Engineer: The surface this nanobody covers is a helical patch and its neighbouring loops on a DUF1553 domain-containing protein from Acidobacteriota.

The target sequence, possibly a single domain, is: MNDTQFFEAARVLAEQAYWAASDGNGRIDFLSRRLLSRFLDDKEREIAVRAYQDYLRYYDANPRDARKLLGTGEAPQNPRANAVETAALAMLANQMFNLDEVLTK

The starting nanobody is: QVQLVESGGGLVQAGDSLRLSCAASGRITSDWYMGWFRQAPGKERERVASIFVGDGTTDYADSVKGRFTISRDNAKRTLYLQMNTLKPEDTAVYYCAASDPTGYYYWGQGTQVTVSS

Predicted complex (target, then binder):
């Protein structure tokens, strides 16, 4: 999977997580089940929650960057209900994928 | 190719109930999500409730839990939102939405719900 296709997959998964749950822990669980085929342990969850909150804080302060992130790649134009949350989830999904790759190597 | 048409909005008083309907046409399969969003003037559109088409699993925003119920009639291809104990802060345009497995969204035109005190 090239970098563009990889990020498009992360964005798609972020959209699904946004639809599947209304709270951060539920969204984290959705992502971990899909990306890692398991739930996170307590240490991993603490890291994921902090990362998610950091991404939310960044994109809340930089909403143009959120829209730019979500508009990249070949995905169709799509009116986002909340670009900040979706961008944060996409970055979290990308980070989780890299974490699994590190842990399994 | 997917069209969504909302109905059932209106003006009601606090404490009243309304039932919104969304007629879906086109291909919606078991790996899709459907849901209701709302947008009040000057605010971002927010997700109110969702349902996974395949198994009927639902989720609700905290602000509507216990008051709103999402459901879907597979035979009629119709999505519903039962809104009970309505509050003035529920006033918004309500949108039916569907998301395919690639993350593409389909939106209805919206139906206005106004709740007066």
């Amino acid at each position: 999977m090239n970098d563009t296709q990889f990020f498009e997959a992360a964005r798609v998964l972020a959209e699904q997580a946004y639809w599947a749950a209304s709270d951060g822990n539920g969204r984290i669980d959705f992502l971990s089940r899909r990306l890692l085929s398991r739930f996170l342990d307590d240490k991993e969850r603490e890291i994921a929650v902090r990362a998610y909150q950091d991404y939310l804080r960044y994109y809340d302060a930089n909403p143009r960057d959120a829209r730019k992130l979500l508009g990249t790649g070949e995905a169709p134009q799509n009116p986002r209900a909340n670009a900040v949350e979706t961008a944060a989830l996409a970055m979290l999904a990308n980070q989780m994928f890299n974490l699994d790759e590190v842990l399994t190597k | 190719q997917v069209q969504l048409v909302e109905s059932g909005g209106g003006l009601v008083q606090a404490g009243d109930s309304l039932r919104l309907s969304c007629a879906a046409s086109g291909r919606i399969t078991s790996d899709w999500y459907m849901g209701w969003f709302r947008q009040a003037p000057g605010k971002e559109r927010e997700r109110v409730a969702s349902i996974f088409v395949g198994d009927g699993t639902t989720d609700y925003a905290d602000s509507v839990k216990g008051r709103f119920t999402i459901s879907r009639d597979n035979a009629k291809r119709t999505l519903y939102l039962q809104m009970n104990t309505l509050k003035p802060e529920d006033t918004a345009v309500y949108y039916c939405a569907a998301s395919d497995p690639t993350g593409y969204y389909y939106w209805g035109q919206g139906t206005q719900v106004t709740v007066s005190s």

Analyst: Structures and outcomes here all come from computation, not from measurement. Numbering runs sequentially along each chain, with no antibody scheme. Mutations are always in the binder, and each round is compared with the best design so far.

Engineer: The first round is D to R at position 59, in CDR2. The aspartate rests against target A20 and A21 and hydrogen-bonds to S22, including its backbone. How should the variant rank?

Analyst: Below the starting design, by prediction, and with no reliable pose. A long, positive arginine probably cannot reproduce the short carboxylate's hydrogen bonds to this loop.

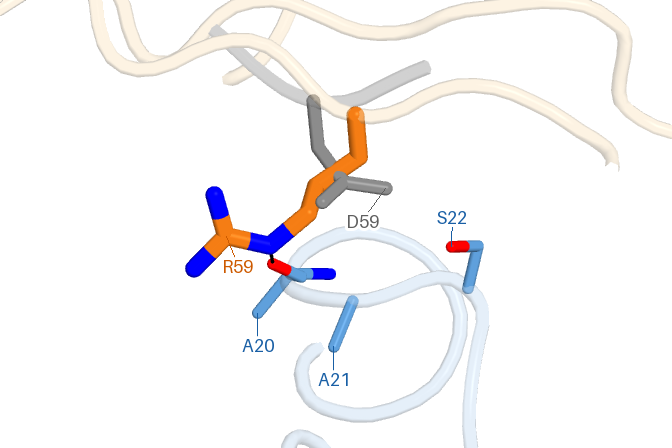
D to R at position 59 near target A20, A21 and S22, with the old side chain gray, the new one orange and target residues blue. These views use one predicted model apiece and draw its polar contacts as dashes; the text counts only contacts that most of the models share.

Engineer: Take G to M at position 35, in CDR1, where glycine just grazes target W19. Is that a weaker or stronger partner?

Analyst: Weaker, the prediction suggests, and its placement is uncertain. There may be no room for methionine beside the tryptophan.

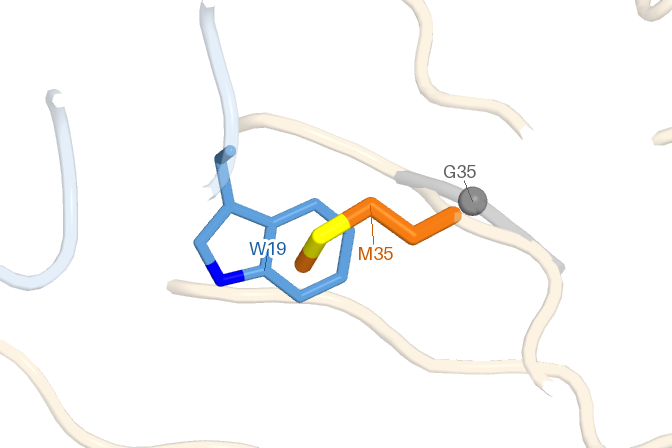
G to M at position 35, overlaid on the earlier pose beside target W19.

Engineer: Y33 in CDR1 lies against target W19 and A20. With Y to Q at position 33, should we expect improvement?

Analyst: No, expect a decline, with no dependable binding geometry. Flexible, polar glutamine likely covers these nonpolar residues less well than a broad ring.

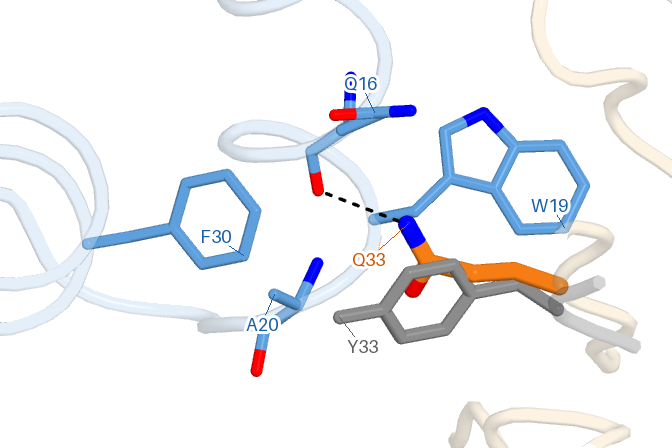
Y to Q at position 33, with target Q16, W19, A20 and F30.

Engineer: Where does Y to G at position 33, replacing that same tyrosine, rank?

Analyst: Below the starting design in predicted binding, again without a settled pose. Removing the side chain presumably leaves target W19 and A20 partly uncovered.

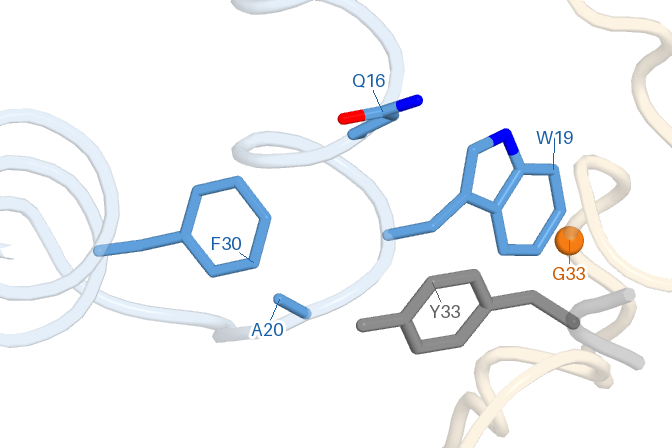
Y to G at position 33, with target Q16, W19, A20 and F30.

Engineer: In CDR3, consider S to L at position 99 with Y to F at position 105. The serine touches target W19. The tyrosine packs against and hydrogen-bonds to E15 and W19, and its backbone bonds to N78. Weaker or stronger?

Analyst: Stronger, as modelled, so both mutations carry forward. Binder L99 reaches target Q16 as well as W19. F105 loses the hydrogen bonds but lies against E15, W19 and the loop from P76 to P79. Added nonpolar contact may explain the gain, though neither mutation can be credited alone.

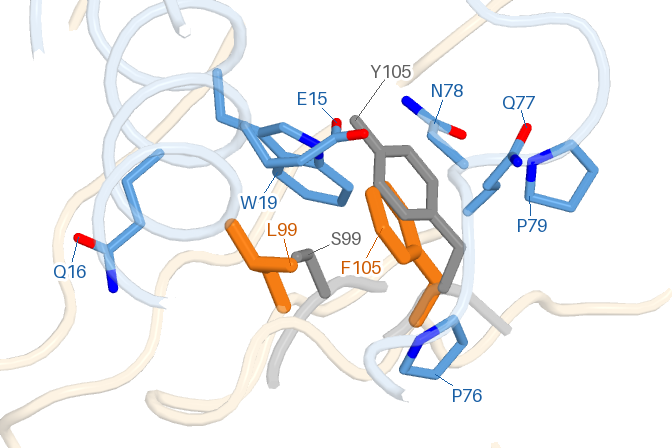
S to L at position 99 and Y to F at position 105, with target E15, Q16, W19 and P76 to P79.

Engineer: Binder G103, also in CDR3, only brushes target V12 and P76. Should G to Y at position 103 improve things?

Analyst: No, a large decline is expected, and no convincing pose emerges. The ring is probably too bulky for the space beside the target helix.

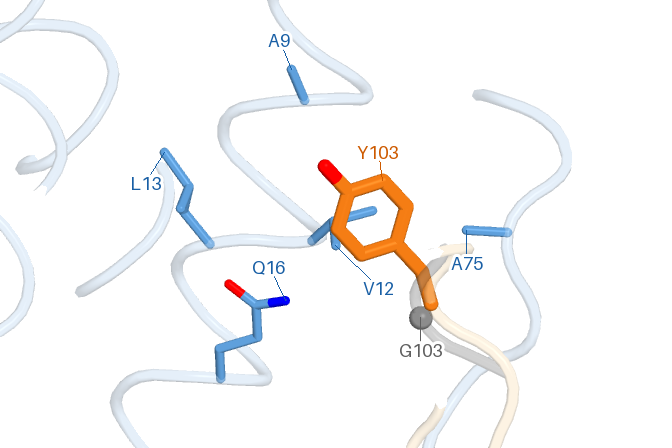
G to Y at position 103, overlaid on the earlier pose near target V12, L13 and Q16.

Engineer: Next is L to S at position 99 with F to T at position 105. The leucine contacts target Q16 and W19, and the phenylalanine spans E15, W19 and P76 to P79. How does it rank?

Analyst: The prediction puts it below the best design so far. S99 keeps only target W19, T105 scarcely reaches it, and binder Y104 loses target P76. The smaller side chains seem to leave too little packing.

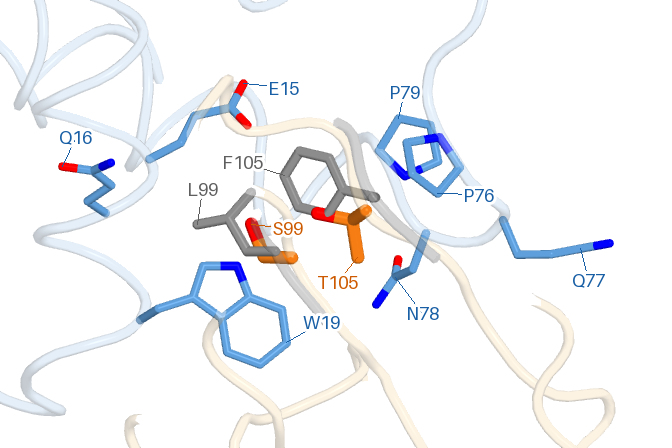
L to S at position 99 and F to T at position 105, with target E15, Q16, W19 and P76 to P79.

Engineer: Binder Y33 now contacts target Q16, W19 and A20. Does Y to H at position 33 make a weaker or stronger partner?

Analyst: Weaker, it appears from the prediction. Histidine keeps Q16 and W19 but misses A20, and binder Y104 comes off target P76. As with glutamine and glycine, the likely shortfall is tyrosine's broad surface.

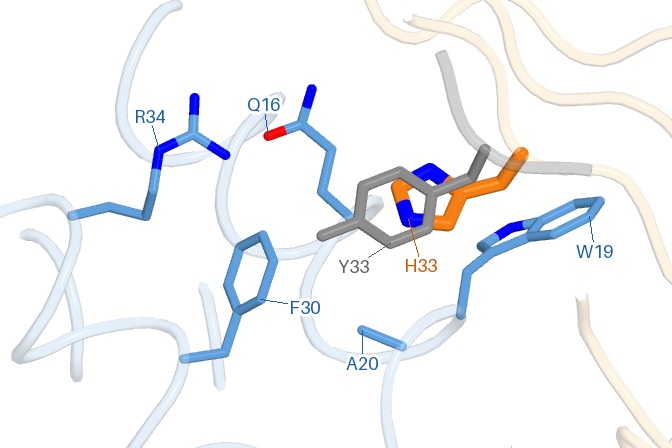
Y to H at position 33, with target Q16, W19, A20, F30 and R34.

Engineer: Would F to W at position 105 help, where phenylalanine sits among target E15, W19 and P76 to P79?

Analyst: No, expect a decline, and the pose becomes uncertain. The double ring may not fit between helix and loop.

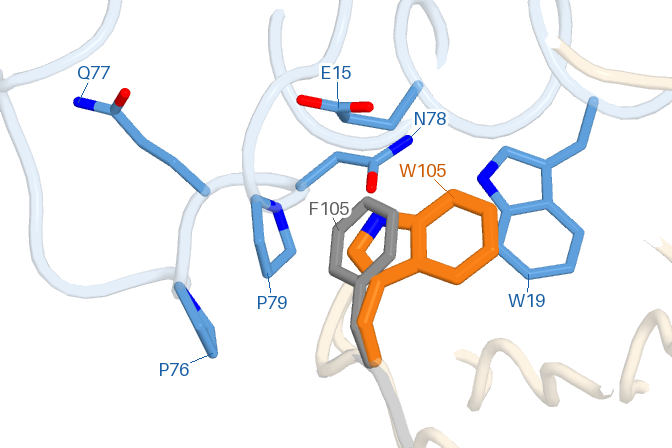
F to W at position 105, overlaid on the earlier pose with target E15, W19 and P76 to P79.

Engineer: Binder F52 in CDR2 has no consistent contact with the target. Where does F to I at position 52 fall?

Analyst: Below the best design so far, by prediction, with no trustworthy pose. The contacts do not explain this result.

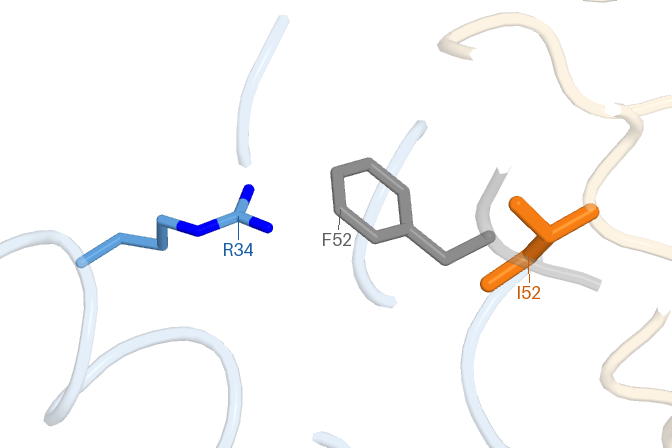
F to I at position 52, with target R34.

Engineer: Now M to L at position 34, in CDR1, with G to A at position 103. The methionine grazes target W19, and the glycine grazes V12 and P76. Weaker or stronger?

Analyst: Stronger, according to the prediction, and both are kept. L34 still hardly meets W19, while A103 settles against target V12 and E15. A methyl group may fill a space too tight for tyrosine, although this round cannot separate the mutations.

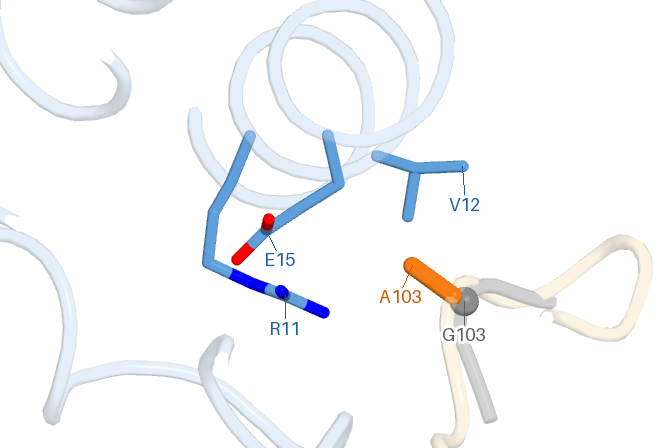
G to A at position 103, with target R11, V12 and E15.

Engineer: Binder F105 now lies against target E15, W19, N78 and P79. If we introduce F to Y at position 105, should we expect improvement?

Analyst: Yes, a large improvement is expected, and this becomes the best design so far. Tyrosine hydrogen-bonds to target E15 and W19, packs against them and against R80 and A81, and bonds to N78 through its backbone. Binder F37 also gains target Y18. The hydroxyl probably anchors the ring by pairing with polar groups. This reversal suggests that the earlier gain with leucine at 99 came despite the phenylalanine.

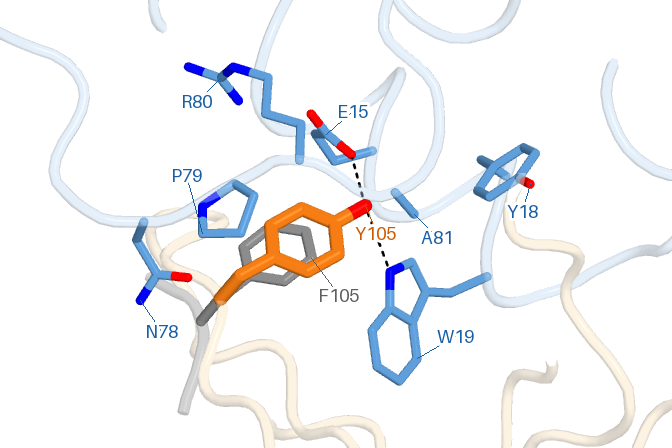
F to Y at position 105, with target E15, Y18, W19 and N78 to A81.

Engineer: With that tyrosine engaging target E15, W19, N78, R80 and A81, how should Y to D at position 105 rank?

Analyst: Lower in predicted binding. Aspartate forms a salt bridge with target R80 but sits near the like charge of E15. Binder F37, Y104 and W107 also lose their contacts with target A81, N78 and P79, respectively. The salt bridge apparently cannot offset repulsion and the missing ring.

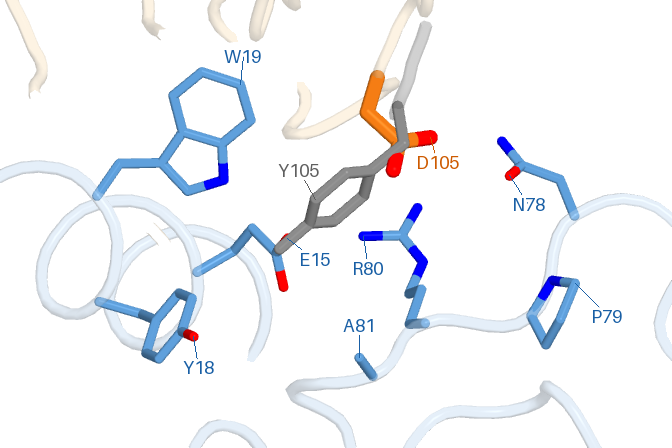
Y to D at position 105, with target E15, W19 and N78 to A81.

Engineer: Take Y to H at position 104 with Y to S at position 105. The first tyrosine leans on target N78, and the second links E15 and W19 to that loop. Weaker or stronger?

Analyst: Weaker, as computed. Neither replacement holds a steady contact, although binder R47 gains a hydrogen bond to the backbone of target W19. Lost aromatic packing is the likely cost, with each position's share unknown.

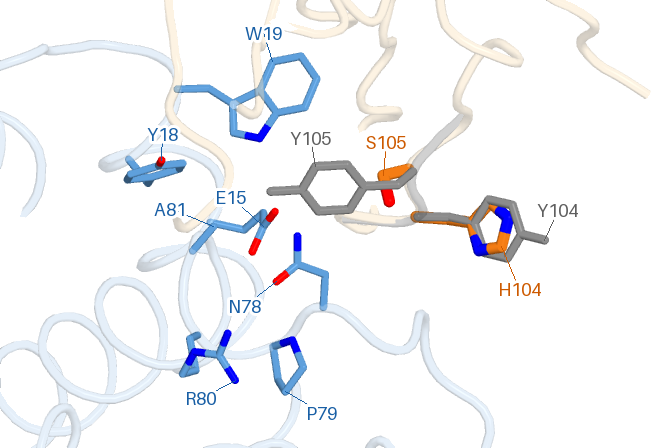
Y to H at position 104 and Y to S at position 105, with target E15, W19 and N78 to A81.

Engineer: Binder L34 skims target W19, and T102 in CDR3 skims V12. Should L to M at position 34 with T to L at position 102 improve the binder?

Analyst: No, expect no meaningful change, so neither is kept. M34 remains marginal, and L102 makes a backbone hydrogen bond to target R11. Both side chains seem peripheral, which hints that alanine at 103 mattered more than leucine at 34, unless these changes cancel.

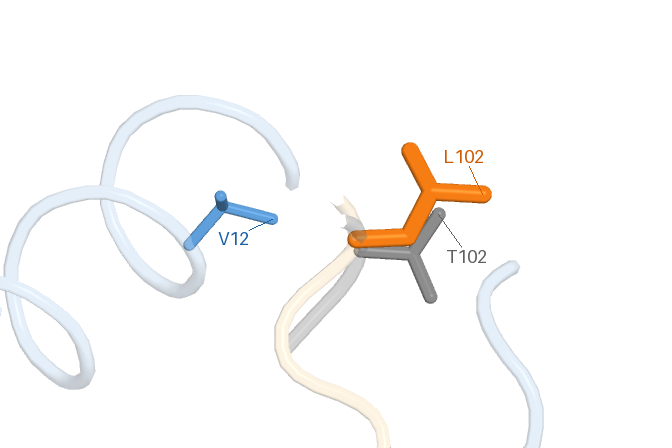
T to L at position 102, with target V12.

Engineer: Binder A97, at the base of CDR3, rests on target W19. How does A to I at position 97 rank?

Analyst: Below the best design so far, by prediction. Isoleucine still contacts W19 and finds no new partner. Its branched bulk may crowd a spot that alanine already fills.

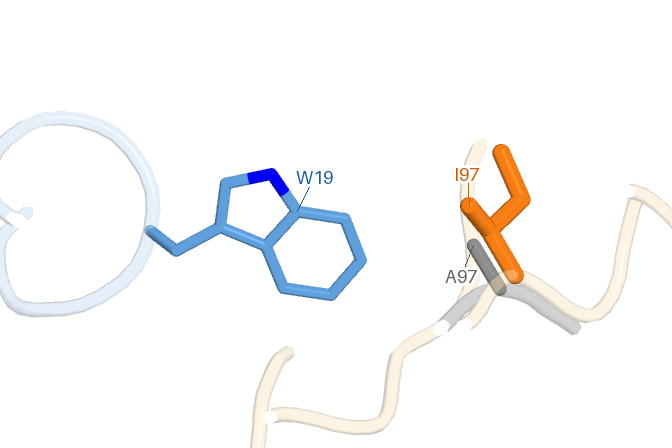
A to I at position 97, with target W19.

Engineer: Consider Y to V at position 33 with D to L at position 59. The tyrosine covers target Q16, W19 and A20, while the aspartate touches A20 and A21 and hydrogen-bonds to S22. Weaker or stronger?

Analyst: Much weaker, the prediction says, with no reliable placement. Valine lacks the broad ring and leucine cannot make side-chain hydrogen bonds, so either could contribute.

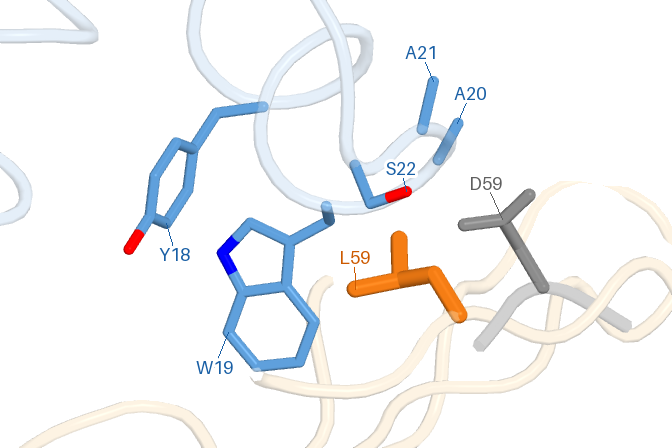
D to L at position 59, with target Y18 to S22.

Engineer: What about L to M at position 99 with Y to F at position 105? The leucine contacts target E15, Q16 and W19, and the tyrosine bonds to E15, W19 and N78. Should we expect improvement?

Analyst: No, a decline is expected. Methionine keeps leucine's partners. Phenylalanine retains the backbone bond to target N78 but loses the hydrogen bonds to E15 and W19 and the contact with A81, while binder Y33 loses target Q16. The missing hydroxyl is a plausible cause, given the earlier single swap, though methionine may contribute.

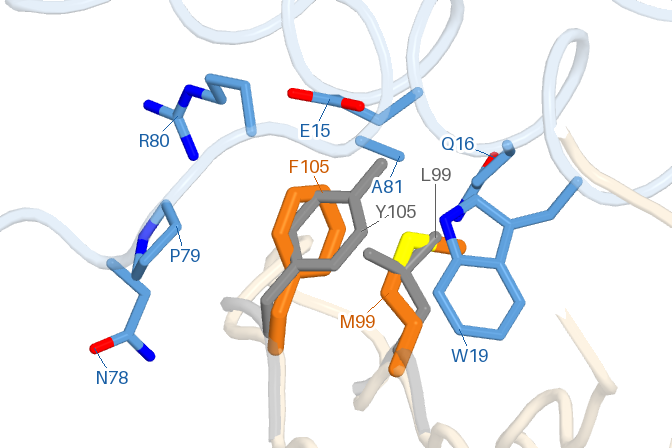
L to M at position 99 and Y to F at position 105, with target E15, Q16, W19 and N78 to A81.

Engineer: Take S to G at position 50, in CDR2, with Y to K at position 106, in CDR3. The serine touches target W19 and hydrogen-bonds to its backbone, while the tyrosine brushes N78. How does that rank?

Analyst: Far below the best design so far in predicted binding, with no settled pose. Glycine removes the serine's hydroxyl and lysine may unsettle CDR3, but their effects cannot be separated.

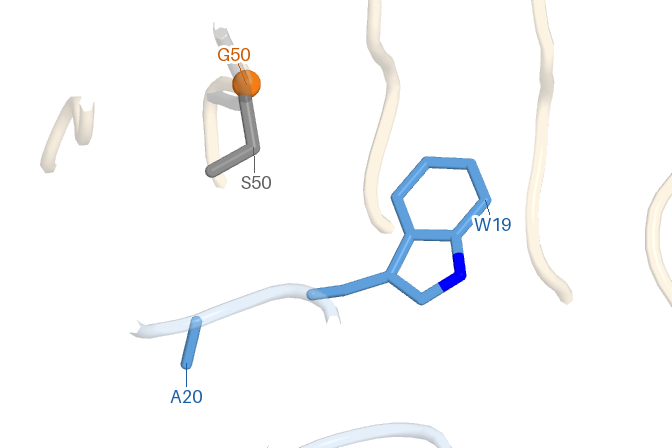
S to G at position 50, overlaid on the earlier pose with target W19 and A20.

Engineer: Which design comes out best overall?

Analyst: The one from round twelve, with M to L at position 34, S to L at position 99 and G to A at position 103, and the original tyrosine restored at 105. It is predicted to bind far better than the start, with a confidently modelled interface.

Its sequence is: QVQLVESGGGLVQAGDSLRLSCAASGRITSDWYLGWFRQAPGKERERVASIFVGDGTTDYADSVKGRFTISRDNAKRTLYLQMNTLKPEDTAVYYCAALDPTAYYYWGQGTQVTVSS

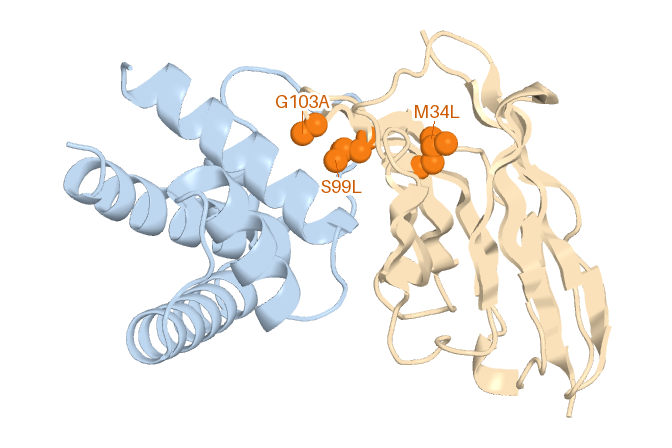
The final complex, with the target pale blue, the binder pale orange and side chains that differ from the start as orange spheres.

Engineer: What does this target want from a binder?

Analyst: The predictions favor enclosing target W19 with closely fitted side chains: tyrosine at binder position 33, small residues at 35 and 97, serine at 50, and leucine at 99. Above all they favor tyrosine at 105, whose ring and hydroxyl engage target E15 and W19. Aspartate at 59 suits the target's S22 loop, and alanine at 103 fits against V12 and E15, though the gains involving 99 and 103 come from paired mutations. Framework residues F37, R47, Y60 and W107 complete the modelled interface but are never varied.

The predictions disfavor bulk at binder positions 35, 97 and 103, smaller replacements for the tyrosines at 33 and 105, and tryptophan or a negative charge at 105. They also argue against giving up the polar side chain at 50 or the carboxylate at 59, and against assuming that a residue like F52 is free to change because it makes no steady contact.